A tryptophan sits on one helix of the target, a DUF7079 domain-containing protein from Burkholderiaceae, with isoleucine, methionine and leucine forming a greasy patch around its broad ring. The starting design, an 81-residue minibinder, lays its third helix across this patch.

Target sequence: MADSVSARERRNCWLVMSDLFVDNEVDYKAVAEALVRDCPNMDCAELKRTLFEEVAPVLGTNGLTPAPSVWMGFDGDAVIRDVAERLTQQHLSFYRRVTGGIWSRMCRILFRSWWTELERELKTLGKA

Starting binder: SREERLRDLYRRRAELTELIEFFQEVKGRRYGAYNEEYEERFAEYVDPDEDPGVEVVFILQFLGIFYVLTSFLIERLERAQ

Structure prediction before any mutation:
């Protein structure tokens, strides 16, 4: 039984977007190209929702503090596990859902400019 | 005084920064020469023999919320000067 296309593309999105949070200069064109390639059926609204509601809440504190320079990416299996486990725990616990929503909203404010740059590149590549 | 409150808030944010960096190392599974004081302080949430799992994600989420709130309070007090 293969995963649904939607589920595979969502996990691909998690992995690609994790590069936004690596402590180095972000190449928004490269990230946008990977999203078009690996998430062809996700529109910009879906990508934005996934960034702020699923990826940033897991990785966003890395963007708040100076960290040791890491030009290497995050461990992909750890990213998938942490995002998926957080979503599961929010589904199972009202308290974690409320606090996670607060943090997700804060992430939308904190990283709005990152999305603005990424969206510009996505639109240049023809993503709806 | 306002200056005393600002100093306390800056101290709190610096402490939050250190805790965030510590738990980011835990989440990255980069245990090594960690500061033992921070590790002991959070022993309930960190087991060196176990994958920390999703608990570290929620710890970082709370620390992030408090960091943002502390930063907001600092900004408000600085504007009031």
């Amino acid at each position: 039984m293969a995963d649904s296309v939607s589920a595979r593309e969502r996990r691909n999105c998690w992995l690609v977007m994790s590069d936004l949070f690596v402590d180095n200069e972000v190449d928004y064109k490269a990230v946008a190209e990977a999203l078009v390639r690996d998430c062809p059926n996700m529109d910009c609204a879906e990508l934005k929702r996934t960034l702020f509601e699923e990826v940033a809440p897991v990785l966003g504190t890395n963007g708040l503090t100076p960290a040791p320079s890491v030009w290497m990416g995050f461990d992909g299996d750890a990213v998938i596990r942490d995002v998926a486990e957080r979503l599961t725990q929010q589904h199972l616990s009202f308290y974690r859902r409320v606090t996670g929503g607060i943090w997700s909203r804060m992430c939308r404010i904190l990283f709005r400019s990152w999305w603005t740059e990424l969206e510009r590149e996505l639109k240049t590549l023809g993503k709806a | 005084s306002r200056e005393e409150r600002l100093r306390d808030l800056y101290r709190r944010r610096a402490e939050l920064t250190e805790l965030i960096e510590f738990f980011q190392e835990v989440k990255g599974r980069r245990y090594g020469a960690y500061n033992e004081e921070y590790e002991e302080r959070f022993a309930e949430y960190v087991d060196p023999d176990e994958d920390p799992g999703v608990e570290v994600v929620f710890i970082l989420q709370f620390l992030g919320i408090f960091y943002v709130l502390t930063s907001f309070l600092i900004e408000r007090l600085e504007r009031a000067q």

Every structure and binding outcome here comes from a computed prediction, not a measurement. Each variant mutates the parent, meaning the best binder so far.

Statement: V26R/L60A/L69F is predicted to impair recognition of the target. True?

Result: True, and severely. In the parent's third helix, Leu60 rests against target Thr61 and Leu69 against target Met106, while the binder's Val26 has no lasting contact. The variant cannot be placed reliably. Alanine may leave a gap, or phenylalanine may crowd its neighbours, but the effects cannot be separated.

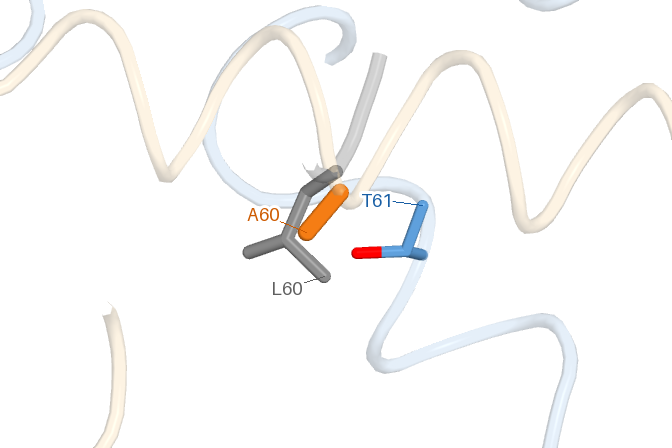
L60A overlaid on the parent's pose, with the old side chain gray, the new one orange and target Thr61 blue. Each close-up shows one of several predicted models, with close polar atoms joined by dashes; the description keeps to bonds found in a majority of the models.

Is the T17Q/A33G/V68Y variant predicted to bind the target worse?

Result: Yes, far worse. The parent's Thr17 meets target Thr65, its loop residue Ala33 has no steady partner, and its Val68 nestles against target Met106 and Leu110. The variant's position is uncertain. One plausible cause is that tyrosine is too large for valine's hydrophobic niche.

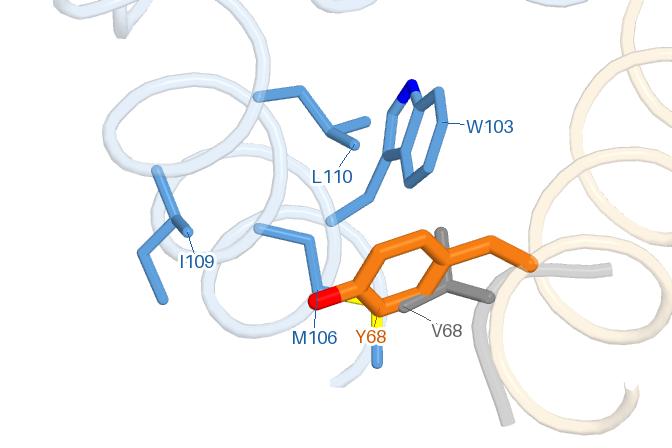
V68Y overlaid on the parent's pose, beside target Trp103, Met106, Ile109 and Leu110.

Is E21D/V68I expected to be affinity-enhancing or affinity-reducing?

Result: Expected to be reducing. Binder Ile68 keeps valine's contacts with target Met106 and Leu110. Binder residue 21 only grazes the target loop around Thr65, whether as glutamate or the shorter aspartate. Such similar contacts do not explain the loss.

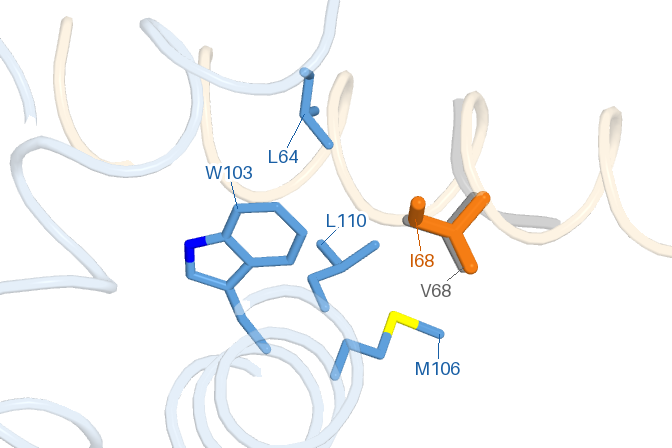
V68I with target Leu64, Trp103, Met106 and Leu110.

Is predicted binding lower or higher after R12L?

Result: Lower. Arg12, on the binder's first helix, makes no steady contact with the target, yet the leucine variant has no dependable placement. Removing a charge might affect the binder itself, though the contacts offer no explanation.

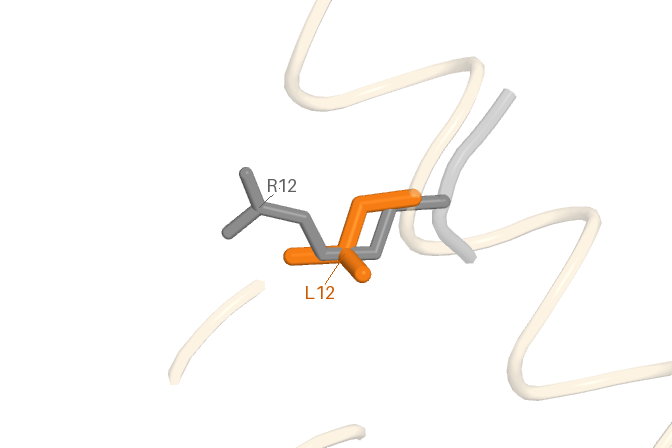
R12L, with no target residue near enough to draw.

True or false: relative to the parent, Q61H/V68I is predicted to favor binding.

Result: False; it strongly disfavors it. The parent's Gln61, on the third helix, hydrogen-bonds to target Arg86 and lies against Trp103, the tryptophan of the greasy patch. No convincing complex emerges for the variant. Because the earlier variant containing V68I loses less, suspicion falls on histidine, whose rigid ring may not reproduce the reach of glutamine's amide.

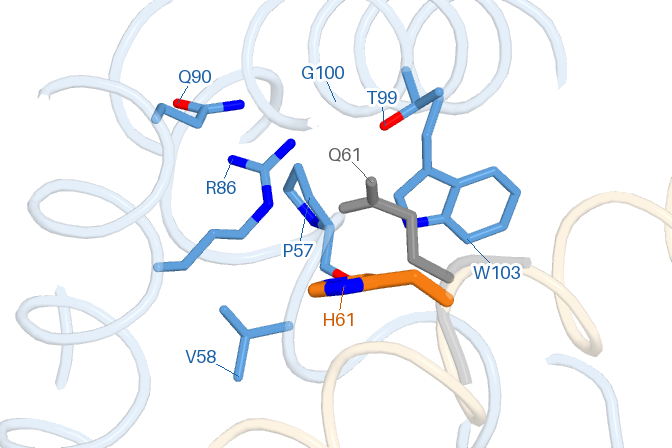
Q61H among target residues including Arg86, Thr99 and Trp103.

True or false: Q24L/V57W/F58M is predicted to outperform the parent in binding.

Result: False, it underperforms. In the parent, Gln24 hydrogen-bonds to target Thr61, Val57 fits among target Val58, Asp82 and Arg86, and Phe58 lies against target Arg86, Gln89 and Arg96. The new contacts are uncertain. Losing an amide, enlarging a small side chain and removing a ring from beside arginines could each contribute.

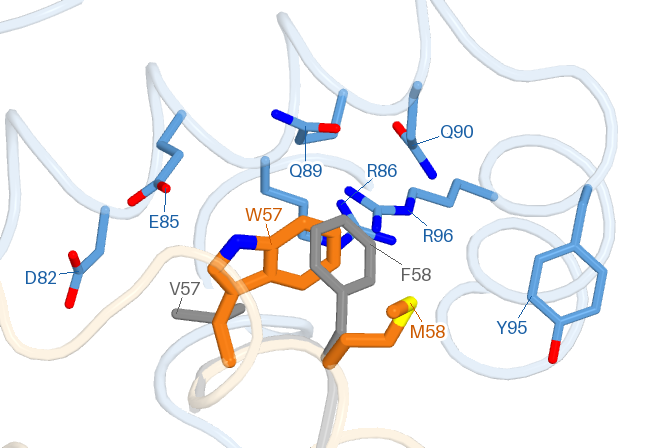
V57W/F58M with target residues including Asp82, Arg86, Gln89 and Arg96.

Statement: Q24L/K27L would impair modelled recognition of the target. True?

Result: True, greatly. From the parent's first helix, Gln24 hydrogen-bonds to the side chain and backbone of target Thr61, and Lys27 to the backbone of target Val58. Leucine side chains cannot make these bonds, which may be why the variant finds no well-defined position.

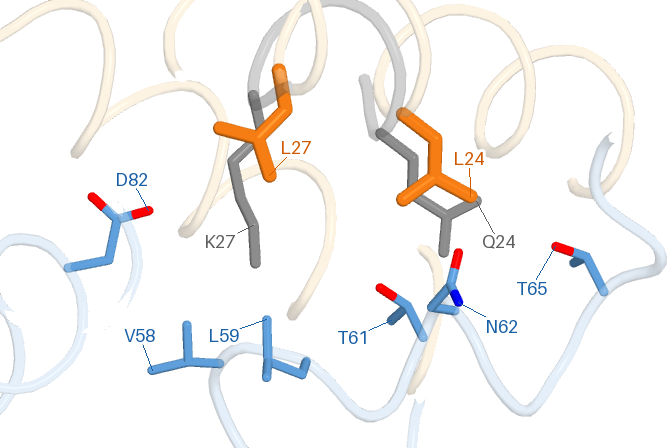
Q24L/K27L overlaid on the parent's pose, near target Val58, Thr61 and Asn62.

Is the T17Q/E44G/F62D variant expected to bind worse?

Result: No, better, and it becomes the parent. Binder Thr17 and Phe62 had packed against the target, whereas Gln17 only brushes target Thr65 and Pro66, and Asp62 only brushes target Tyr95 and Thr99. Position 44, on the binder's second helix, stays out of contact. Lighter contacts do not explain a gain, although later models of this design show Asp62 hydrogen-bonding to target Tyr95. No single mutation can take the credit.

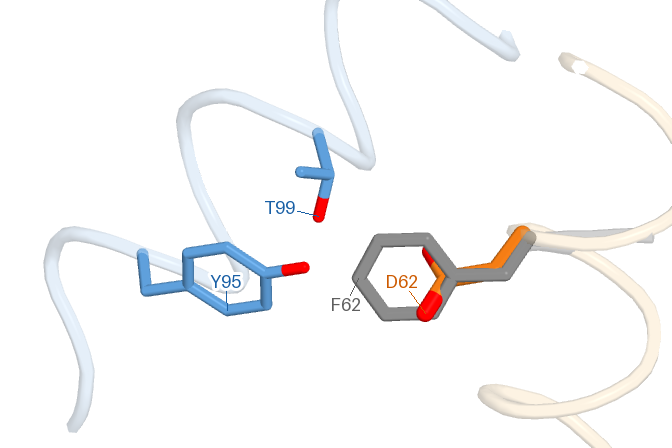
F62D with target Tyr95 and Thr99.

Is G32M/V54N expected to enhance or reduce affinity?

Result: Expected to reduce it. In the binder's loop, Met32 reaches target Met72, where glycine had only skimmed target Trp71 and Asp75, and binder Tyr31 gains contact with target Val79. On the third helix, however, Asn54 keeps valine's contact with target Glu85 but loses target Arg86. The lost nonpolar packing may outweigh the additions.

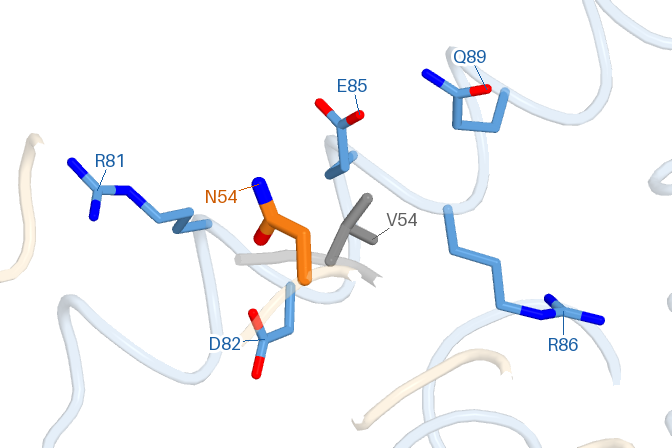
V54N with target residues including Asp82, Glu85 and Arg86.

Is computed binding lower or higher after F66K?

Result: Higher, so Lys66 is carried forward. Neither side chain at this third-helix position steadily touches the target, but binder Ala33 now settles against target Trp71. The benefit seems indirect; perhaps lysine suits a position outside the interface better than a greasy ring does.

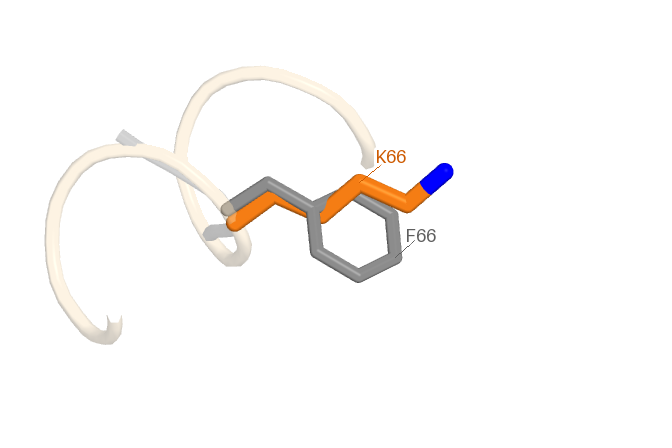
F66K, with no target residue within drawing distance.

True or false: relative to the parent, Y38I would favor predicted binding.

Result: False; it disfavors it. Tyr38, on the binder's second helix, only grazes target Thr65 and Ala67. Isoleucine makes firmer contact with target Pro68, but binder Asn35 stops packing against target Ser69. The branched side chain may shift how the neighbouring binder loop meets the target.

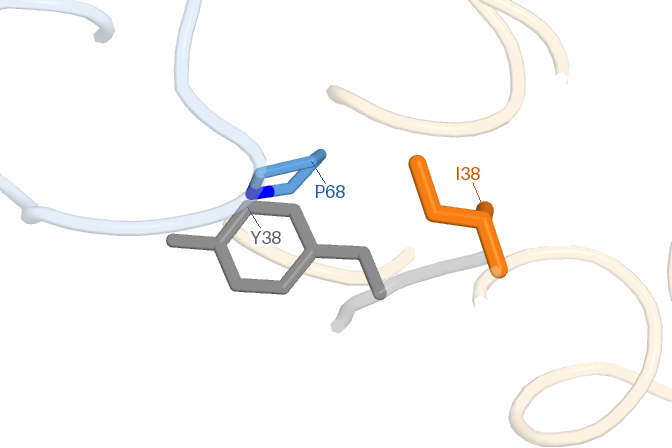
Y38I beside target Pro68, with the parent overlaid on the variant's pose.

True or false: the E15F/K66L variant would outperform the parent in modelled binding.

Result: False, it falls behind. Neither position has a steady target partner before or after. Elsewhere, binder Lys27 trades its hydrogen bond to the target's Val58 backbone for a salt bridge with target Asp82, and binder Asn35 loses its packing against target Ser69. Replacing charges outside the interface with hydrophobic groups may be the underlying cost.

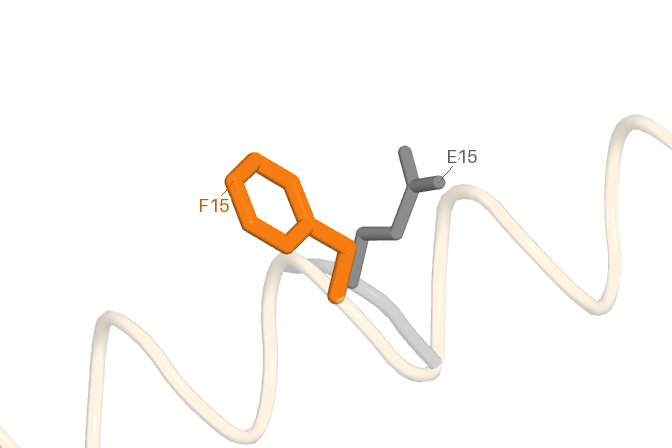
E15F, with no target residue close enough to show.

Statement: Y31R/V57F/Q61I is expected to impair recognition. True?

Result: True, by a wide margin. The parent's Tyr31, on the first helix, lies among target Leu59, Phe74 and Ala78 and hydrogen-bonds to target Asp82. Its Val57 touches target Val58 and Asp82, and its Gln61 bonds to target Arg86 and Thr99. The variant has no trustworthy placement, plausibly because it loses a ring and an amide while adding bulk at position 57.

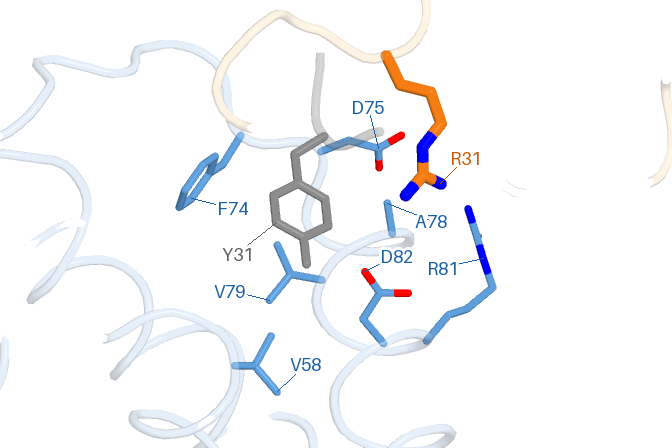
Y31R overlaid on the parent's pose, near target Phe74, Asp75, Ala78 and Asp82.

Is the N35D/Y38F variant predicted to bind worse?

Result: Yes, worse. The parent's Asn35 hydrogen-bonds to target Ser69 and leans on target Trp71, while its Tyr38 lightly touches the same loop. Neither replacement holds a contact, and binder Tyr31 loses its backbone bond to target Asp75. Aspartate adds charge and lacks asparagine's side-chain hydrogen-bond donor, which may matter, as may the missing tyrosine hydroxyl.

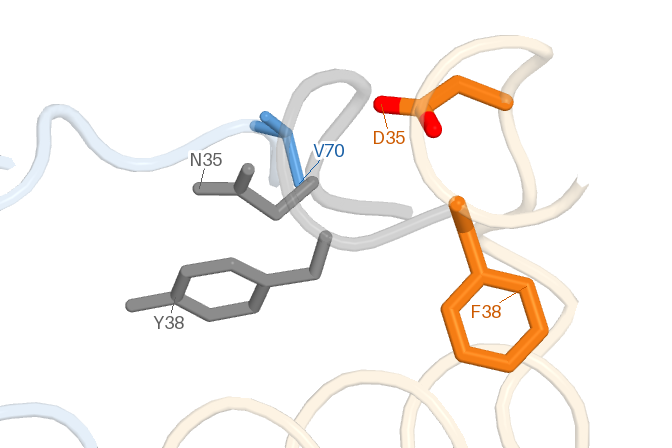
N35D/Y38F near target Val70, with the parent overlaid on the variant's pose.

Is R30L/F58L/I65K expected to be affinity-enhancing or affinity-reducing?

Result: Expected to be sharply reducing. The parent's Arg30 forms a salt bridge with target Asp82, its Phe58 lies by target Arg86 and Arg96, and its Ile65 sits among target Thr99, Ile102, Trp103 and Met106. The variant's binding mode is unresolved. Burying lysine in that greasy patch is probably costly, though the lost salt bridge and ring may share the blame.

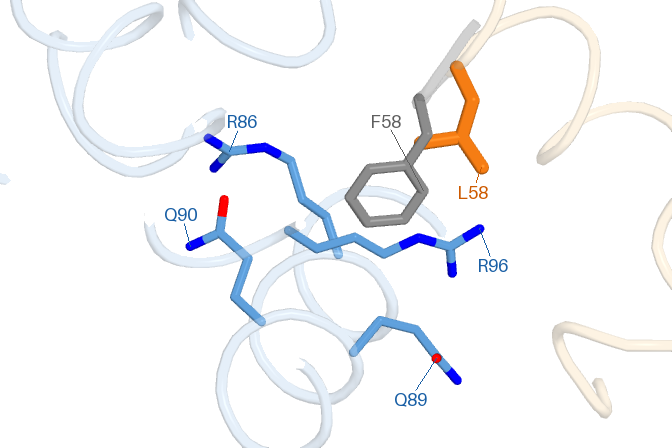
F58L overlaid on the parent's pose, with target Arg86, Gln89, Gln90 and Arg96.

Is predicted binding lower or higher after Y31F/G64K?

Result: Much lower. Phenylalanine keeps the ring of binder Tyr31 but has no hydroxyl to offer target Asp82. Gly64, on the binder's third helix, lies just within reach of target Leu64 and Trp103, where a long, charged side chain may not fit. With the variant's position in doubt, either explanation remains possible.

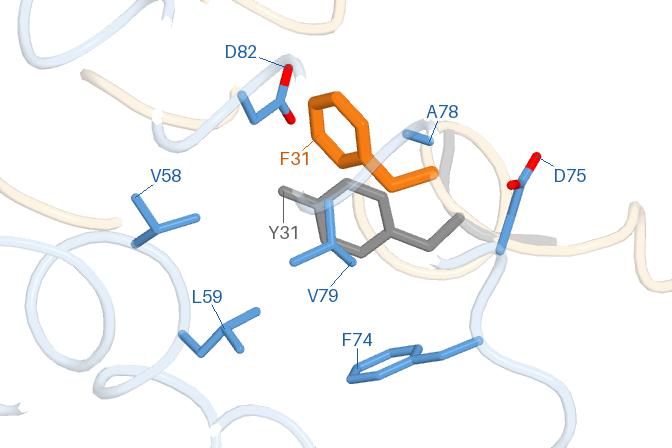
Y31F overlaid on the parent's pose, near target Leu59, Phe74, Ala78 and Asp82.

True or false: relative to the parent, L19R/E25F is predicted to favor binding.

Result: True, and both first-helix mutations are kept. Position 19 stays out of contact, and Phe25 just brushes target Trp71, where glutamate had no steady partner. The larger change is nearby: binder Tyr34 forms a backbone-to-backbone bond with target Met72, binder Asn35 gives up packing against target Ser69 and bonds to the target's Val70 backbone, and binder Tyr38 meets target Trp71. A closer fit along this target loop may account for the gain.

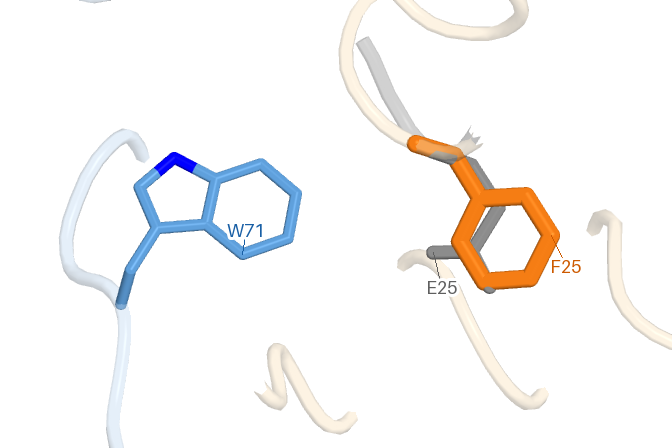
E25F beside target Trp71.

True or false: the D62W variant is expected to outperform the parent in binding.

Result: False, the two roughly tie, and Asp62 stays. Aspartate hydrogen-bonds to target Tyr95, whereas tryptophan rests against target Thr99, and binder Gln24 regains a bond to the target's Thr61 backbone. The exchanges seem to balance, suggesting a tolerant position.

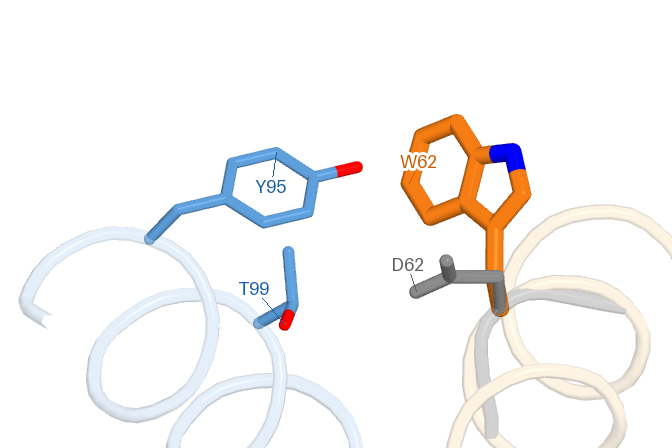
D62W with target Tyr95 and Thr99.

Statement: N35V/Y67W would impair predicted recognition. True?

Result: Not true; it stays about steady, and the parent is retained. Binder Val35 loses asparagine's bond to target Val70 but touches target Pro68 as well as Trp71. Binder Trp67 meets target Leu64 just as tyrosine does. Binder Tyr38 lets go of target Trp71, perhaps offset by new contacts from binder Gln24 and Tyr31 to target Asn62 and Leu59, respectively.

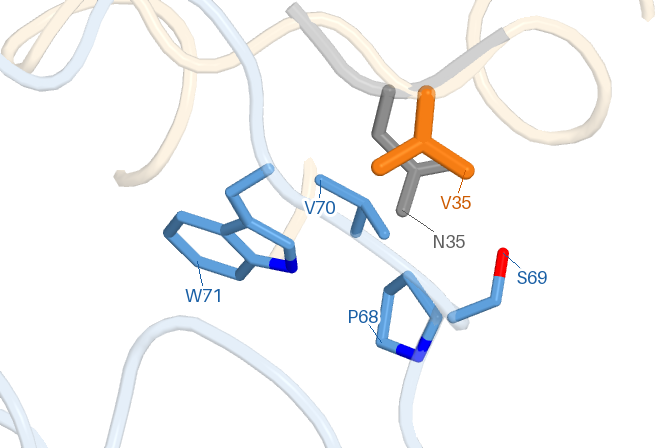
N35V with target Pro68, Ser69, Val70 and Trp71.

The best design overall carries T17Q/L19R/E25F/E44G/F62D/F66K. It is predicted to bind far better than the start, and its interface is modelled with confidence.

Final binder: SREERLRDLYRRRAELQERIEFFQFVKGRRYGAYNEEYEERFAGYVDPDEDPGVEVVFILQDLGIKYVLTSFLIERLERAQ

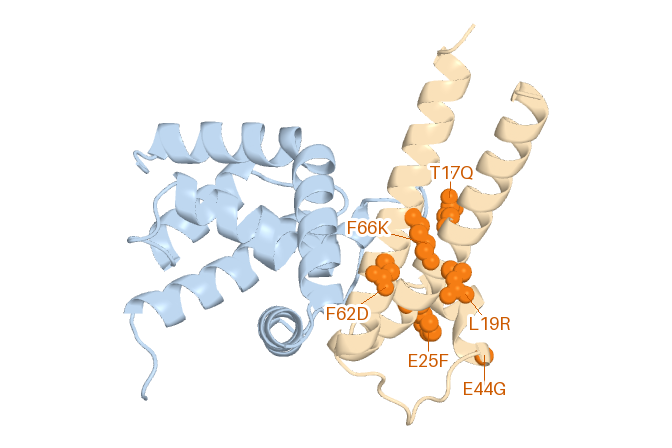
The whole final complex, with the target pale blue, the binder pale orange and side chains that differ from the start as orange spheres.

The predictions favor a binder whose third helix covers the target's patch of Trp103, Met106 and Leu110 with aliphatic side chains, here Ile65, Val68 and Leu69. Along that helix they favor compact valines at 54 and 57, an aromatic Phe58 beside the target's arginines, Leu60 against target Thr61, a tiny Gly64, and Gln61 bonding to target Arg86 and Thr99. The first helix supplies polar partners: Gln24 by target Thr61, Lys27 for the target's Val58 backbone, and Arg30 and Tyr31 for target Asp82. Binder residues 33 to 35 and Tyr38 fit around target Trp71 through packing and hydrogen bonds to the nearby backbone.

Most of these preferences are inferred from mutations made together, so they are firmer for groups than for single residues. Binder positions 35, 62 and 67 accept some alternatives. The predictions argue against adding bulk or charge at the greasy patch, stripping away the polar partners, and swapping charged residues outside the interface for hydrophobic ones.